Engineer: The target is a bacterial flavodoxin-like domain-containing protein, and the binder is a nanobody.

Target sequence: MAKQILIVYFTWSGNTCKIANLIHKEIGGTIFEIQPEVPYPNSYNATVEQAKKEIQAGYKPPLKTKIDHIESYDIIFVGSPNWWSTIAPPVATFLSEYDLSGKTIVPFCTHGGGGKGRMIRDIVKLCPKSTILEEFVIYGSGAGDAQANVSQWLLKIGITQLKR

Starting design: QVQLQESGGGLVQPGGSLRLSCAASGDVFSLYSVGWYRQSPGKQRELVATISSSGGTFHVYSVKGRFTISRENAKNAWYLQMNSLKPEDTGVYYCHALDFDGSYSWGQGTQVTVSS

A model of the two together, with the target as the first chain:
């Protein structure tokens, strides 16, 4: 039986959305945007300050969007921008609110210069009964070679062999 | 810190079997998942299989049905049983661990050669 792939991501500036689309173009599957019920502000500075407070408090904002039949997916790509050295709060909500036991989680991160930070530490804490594969990390939405970097990563973790 | 030591590599004919072992020492209670990567000549290091602390496994398609990862928590060890070996399985096999702080640990590697 072919593995069922879900690609979920949160994006504010569009960078993480672009990487999610490159993954989807390569391997298919279902793509799904994580959206908080109350959107972040349009202002960069306001969003940065709100994200700081939420992350410091461990706040998990309610999500507007809901995935039907999460149990039907075997491999779940989880994308987030690096916000204050970790995953964005809506991604933390997603990882906390679904039963991901026995699922394979594949992280991907976009950043403005801070790398992945403590993203993997926080994901392993939120997904203690999952299997986590090696993450993808890219500056911005990548230069002109972003697709090649995604392809190399998917080959490294054995996912391109699942494309059907 | 966790130190990893592989054993069990060697030369084997096509169709043969090998069992790789990895022994962990140090802060072994910090491990979230453990596994195996391999590196074939001229290629990047690639995942082979992983097993989580809860027992969930992932095997890449090219080895599914031929390789089986297992974990023996009491001995802080994990294993890769490799059956029906093919020449394309030739490479250096590295045991690998991910700990709860998000850090990766690697062994030094063991050579597996599948040749007539």
């Amino acid at each position: 039986m072919a593995k069922q792939i879900l690609i979920v991501y949160f994006t504010w500036s569009g960078n993480t959305c672009k990487i999610a689309n490159l993954i989807h173009k390569e391997i298919g599957g279902t793509i799904f945007e994580i959206q908080p019920e109350v959107p972040y502000p349009n202002s960069y500075n306001a969003t940065v300050e709100q994200a700081k407070k939420e992350i410091q408090a461990g706040y998990k904002p309610p999500l507007k969007t809901k995935i039907d039949h999460i149990e039907s997916y075997d491999i779940i790509f989880v994308g987030s921008p690096n916000w204050w050295s970790t995953i964005a709060p809506p991604v933390a909500t997603f990882l906390s609110e679904y039963d991901l036991s026995g699922k394979t989680i594949v992280p991907f991160c976009t950043h403005g210069g801070g790398g992945k930070g403590r993203m993997i530490r926080d994901i392993v804490k939120l997904c203690p009964k999952s299997t986590i594969l090696e993450e993808f990390v890219i500056y911005g939405s990548g230069a002109g070679d972003a697709q090649a970097n995604v392809s190399q990563w998917l080959l490294k973790i054995g996912i391109t062999q699942l494309k059907r | 810190q966790v130190q990893l030591q592989e054993s069990g590599g060697g030369l084997v004919q096509p169709g043969g079997s090998l069992r790789l072992s990895c022994a962990a020492s140090g802060d072994v209670f910090s491990l979230y998942s453990v596994g195996w990567y391999r590196q074939s000549p001229g290629k990047q290091r690639e995942l082979v299989a992983t097993i989580s602390s809860s027992g969930g496994t992932f095997h890449v398609y090219s080895v599914k049905g031929r390789f089986t990862i297992s974990r023996e928590n009491a001995k802080n060890a994990w294993y890769l049983q490799m059956n029906s070996l093919k020449p394309e399985d030739t490479g250096v096999y590295y045991c690998h661990a991910l700990d709860f702080d998000g850090s990766y640990s690697w062994g030094q590697g063991t050579q597996v050669t599948v040749s007539s």

How does the nanobody sit?

Analyst: All structures and outcomes here are computed predictions, with nothing measured in an assay. Numbering runs sequentially along each chain, without an antibody scheme.

The binder's Tyr32 in CDR1 and Leu98 and Phe100 in CDR3 cover a nonpolar target patch of Val124, Pro128 and Ile132. Phe58 in CDR2 and framework Leu47 meet another around target Leu133. Binder Tyr37 and Tyr104 hydrogen-bond to target Glu134 and Glu135, respectively. This design is our baseline until a variant beats it.

Engineer: Binder Leu98 rests on target Ile132, and Phe100 on target Val124. If L98G and F100L were made, would binding suffer?

Analyst: Yes, predicted binding would suffer badly. No reliable pose emerges. Both edits remove nonpolar bulk, which probably uncovers the patch, but their effects cannot be separated.

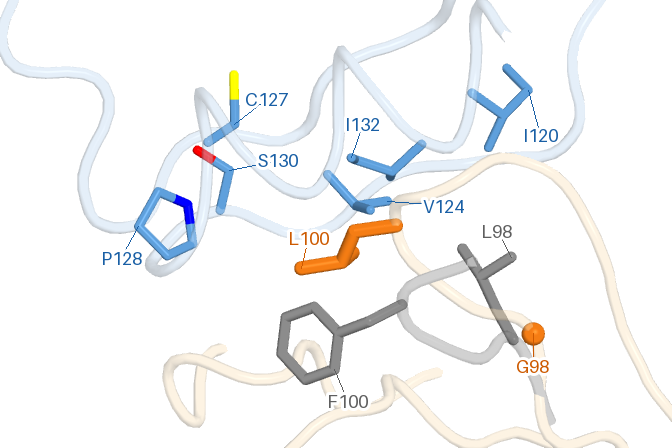
L98G and F100L overlaid on the baseline pose near target Val124 and Ile132, with old side chains gray, new ones orange and target residues blue. These views use one predicted model apiece and draw its polar contacts as dashes; the discussion ignores those that don't recur across predictions.

Engineer: Binder Ser52 grazes target Ser130 and Thr131, while Gly102 grazes target Ile120 and Arg121. Rank S52T with G102K against the baseline: which binds more strongly?

Analyst: The baseline, by a wide predicted margin. The variant's placement is uncertain. Lysine might repel Arg121, or branched threonine might crowd its neighbors.

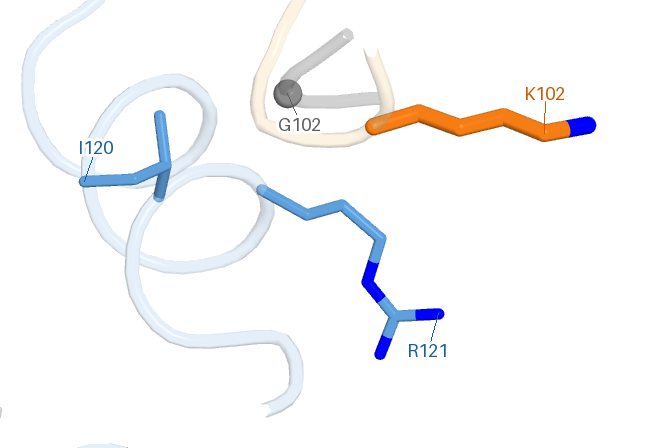
G102K overlaid on the baseline pose beside target Ile120 and Arg121.

Engineer: Binder Phe58 lies against target Thr104, Leu133 and Ile159. Is the binder worse after F58H, paired with S52T at the edge of target Thr131?

Analyst: Yes, it is predicted to bind far worse, and its contacts are unresolved. Smaller, more polar histidine may cover that largely greasy surface poorly, though S52T could contribute.

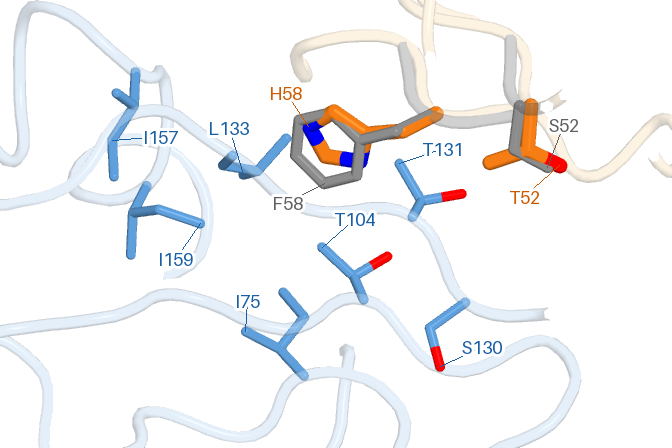
F58H and S52T on the baseline pose, with target Thr104, Thr131, Leu133 and Ile159.

Engineer: Binder Ser54 skims target Pro128 and Lys129, and Asp101 skims target Arg121. True or false: S54K with D101Y would outperform the baseline.

Analyst: False, it is expected to underperform severely. There is no dependable pose, but adding positive charge near Lys129 and removing negative charge near Arg121 could both be unfavorable.

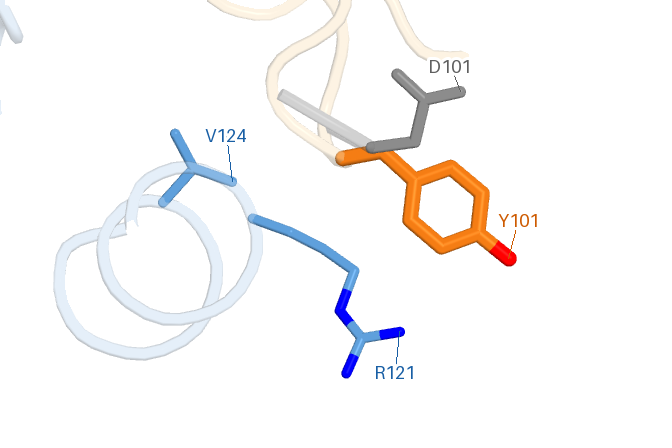
D101Y on the baseline pose near target Arg121 and Val124.

Engineer: Binder Tyr32 nestles against target Val124, Pro128 and Ile132 and hydrogen-bonds to the backbone of Cys127 and Ser130. Assuming Y32I were built, would it beat the baseline?

Analyst: Probably not; it falls far short in the prediction. Of those contacts, isoleucine keeps only Val124. Binder Thr50 and Ser52 now lean on target Thr131, and Ser54 hydrogen-bonds to the target's Lys129 backbone, but these gains apparently cannot replace tyrosine's ring and hydroxyl.

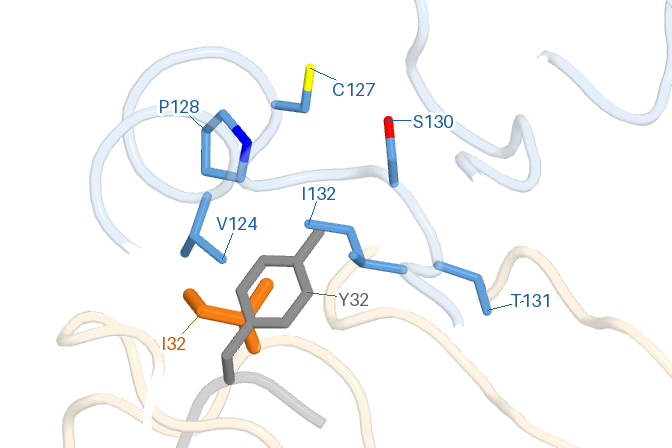
Y32I with target Val124, Cys127, Pro128, Ser130 and Ile132.

Engineer: In CDR3, Tyr104 hydrogen-bonds to target Glu135. If Y104R were made, would binding suffer?

Analyst: No, predicted binding would actually improve. Arginine lies along target Glu134 and forms a salt bridge with Glu135. A long, positive side chain likely suits this acidic pair. Y104R joins the baseline.

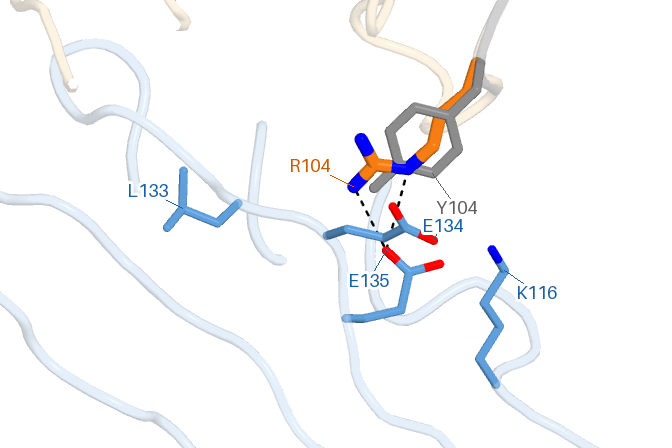
Y104R with target Lys116, Glu134 and Glu135.

Engineer: R104H replaces that arginine beside target Glu134 and Glu135. Which binds more strongly, variant or baseline?

Analyst: The baseline is predicted to be much stronger. Histidine still touches Glu134, but a hydrogen bond to Glu135 replaces the salt bridge. Binder Leu98 also loses a contact it has in the baseline with target Ile120. Since histidine is mostly neutral, charge probably matters here.

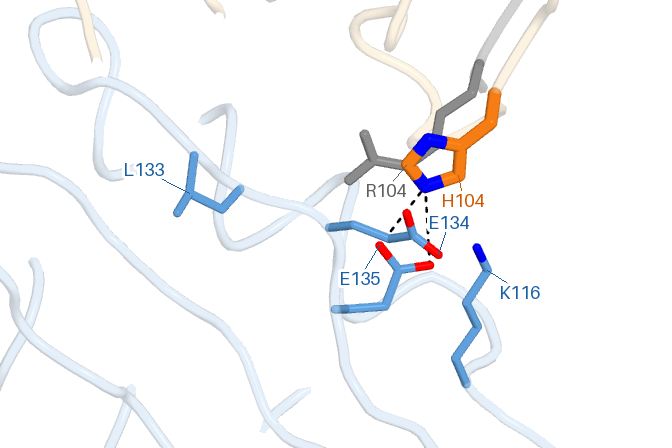
R104H beside target Glu134 and Glu135.

Engineer: Binder Phe58 covers target Thr104, Leu133 and Ile159, while Leu98 meets target Ile120 and Ile132. Is the binder worse after F58L and L98W?

Analyst: Yes, its modelled binding is far worse, with no settled placement. Leucine may underfill the space at position 58, or tryptophan may overfill that at 98.

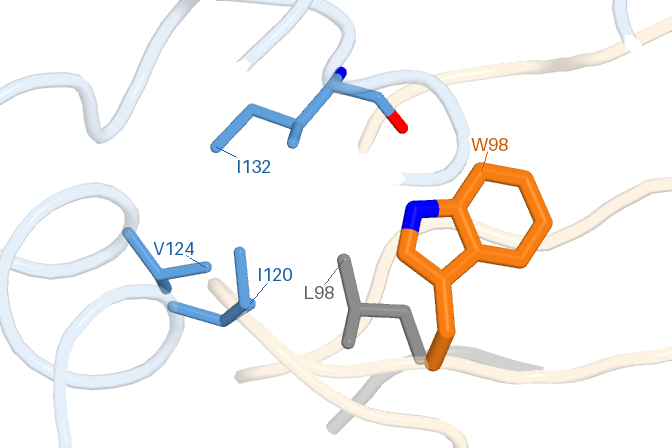
L98W on the baseline pose among target Ile120, Val124 and Ile132.

Engineer: Binder Tyr32 sits by target Pro128, and Phe58 by target Leu133. True or false: Y32I with F58D would outperform the baseline.

Analyst: False, it is predicted to do much worse, and no trustworthy pose results. Y32I is already costly alone in the starting design, and aspartate on a nonpolar patch plausibly adds a penalty for burying charge.

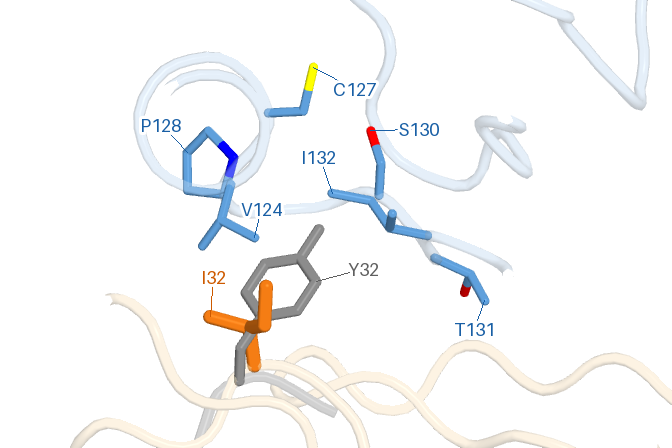
Y32I on the baseline pose near target Val124, Pro128 and Ile132.

Engineer: Binder Tyr32 bonds to the target backbone, and Arg104 pairs with target Glu135. Assuming Y32W with R104D were built, would it beat the baseline?

Analyst: Probably not; computed binding falls far short. The geometry is unclear, but tryptophan lacks tyrosine's hydroxyl and aspartate would face like charges. Either could explain it.

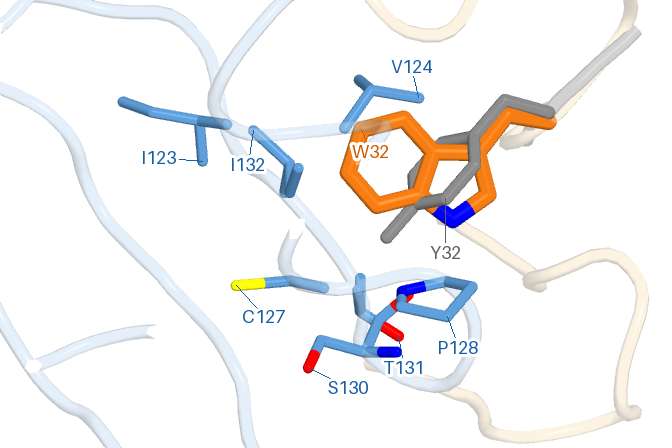
Y32W on the baseline pose by target Cys127, Pro128 and Ser130.

Engineer: Gly102 in CDR3 only brushes target Ile120 and Arg121. If G102D were made, would binding suffer?

Analyst: Yes, heavily, according to the prediction. No clear pose appears, despite the possible attraction to Arg121. The lysine-containing variant also fares poorly, so the loop may need glycine's small size or backbone freedom more than any charge.

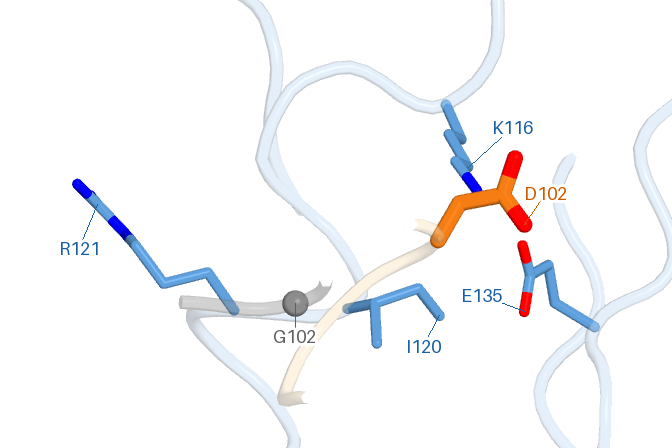
G102D on the baseline pose with target Lys116, Ile120, Arg121 and Glu135.

Engineer: Binder Ser52 lightly touches target Ser130 and Thr131, and Leu98 contacts target Ile120 and Ile132. How does S52R with L98A rank against the baseline?

Analyst: The baseline is expected to bind far more strongly. The variant cannot be placed reliably. Alanine may leave a gap between the isoleucines, while arginine may be too large for serine's spot.

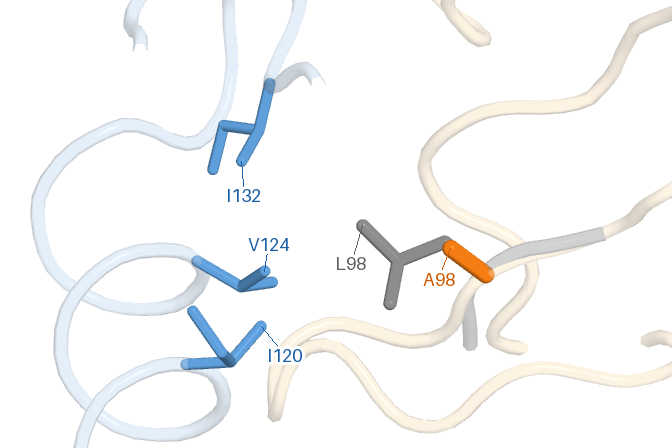
L98A on the baseline pose facing target Ile120, Val124 and Ile132.

Engineer: Is the binder worse after L98Y alone, which replaces that same leucine against target Ile120 and Ile132?

Analyst: Yes, predicted binding is much worse, and the new contacts are uncertain. Tyrosine's rigid ring and polar tip may not fit. The variants carrying glycine, alanine or tryptophan are also consistent with a leucine-sized space, though each has a second edit.

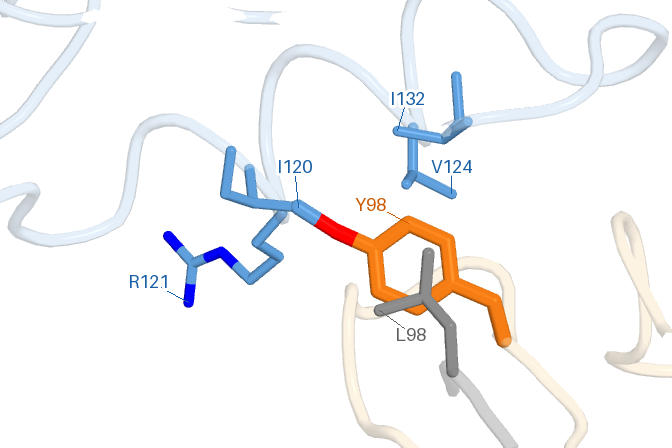
L98Y with target Ile120, Arg121, Val124 and Ile132.

Engineer: In CDR1, Tyr32 covers target Val124, Pro128 and Ile132, while Ser33 just reaches that isoleucine. True or false: Y32W with S33Y would outperform the baseline.

Analyst: False, it trails far behind in the prediction, without a convincing pose. Enlarging adjacent residues may crowd the surface, and tyrosine's backbone hydrogen bonds from position 32 are probably lost.

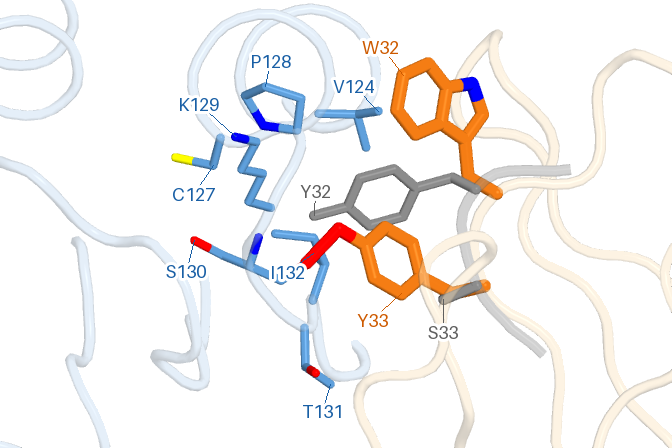
Y32W and S33Y with target Val124, Pro128, Ser130 and Ile132.

Engineer: Thr50 in CDR2 rests against target Thr131. Assuming T50F were built, would it beat the baseline?

Analyst: Probably not; it is expected to fall far short. No firm pose shows why, but a phenyl ring may be too bulky where threonine already reaches the target.

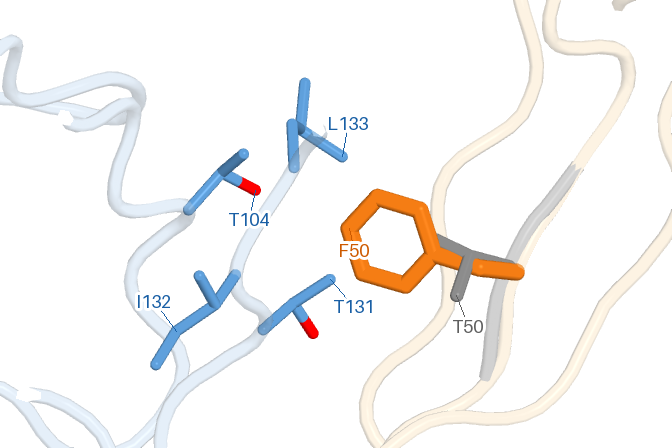
T50F on the baseline pose near target Thr104, Thr131 and Leu133.

Engineer: Ser53 in CDR2 grazes target Pro128, and Ser103 in CDR3 has no lasting target contact. If S53N and S103R were made, would binding suffer?

Analyst: No, it is predicted to improve. Asn53 still only grazes Pro128, and Arg103 finds no consistent partner, so the contacts don't explain the gain. Both edits enter the baseline.

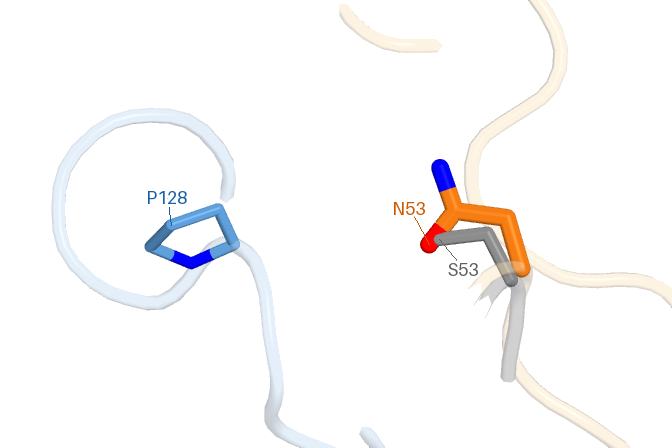
S53N beside target Pro128.

Engineer: Phe29 in CDR1 makes no regular target contact, and Asp99 in CDR3 skims target Val124. Rank F29S with D99L against the baseline: which binds more strongly?

Analyst: The variant appears stronger in the prediction, and both edits are kept. Ser29 has no stable contact, and Leu99 still only skims Val124. Elsewhere, binder Phe58 regains its contact with target Thr104. The loops may settle differently, but the local contacts offer no explanation, and neither edit can be credited alone.

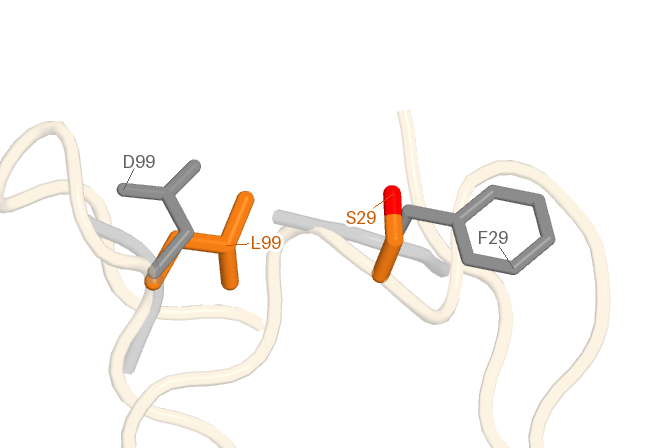
D99L and F29S, with no target residue close enough to draw.

Engineer: Which design comes out best overall?

Analyst: The one carrying F29S, S53N, D99L, S103R and Y104R. It is predicted to bind far better than the start, with a confidently modelled interface.

Final design: QVQLQESGGGLVQPGGSLRLSCAASGDVSSLYSVGWYRQSPGKQRELVATISNSGGTFHVYSVKGRFTISRENAKNAWYLQMNSLKPEDTGVYYCHALLFDGRRSWGQGTQVTVSS

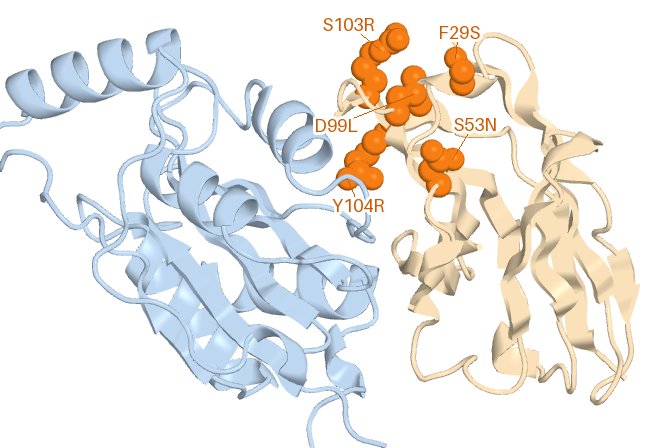
The final complex, with the target pale blue, the binder pale orange and side chains that differ from the start as orange spheres.

Engineer: What does this target want from a binder?

Analyst: The predictions favor closely fitted nonpolar contacts beside a charge pair. On the binder, that means tyrosine at 32, covering target Val124, Pro128 and Ile132 while bonding to the backbone, and leucine at 98, which finishes against Val124 and Ile132. Arginine is favored at 104 for its salt bridge to target Glu135, despite the target's nearby Lys116.

Binder Phe58 and Phe100 look worth keeping for their aromatic packing, though the evidence comes from paired edits. Framework Tyr37, Gln44 and Leu47 also hold their contacts, but no variant tests them.

The predictions disfavor bulky rings at binder positions 50 and 98, aspartate in place of Gly102, and giving up the tyrosine at 32 or the positive charge at 104. Beyond Y104R, the predicted gains come from paired edits at 53 and 103, and at 29 and 99, all with little or no target contact. Yet Gly102 shows that light contact alone does not make a position safe to change.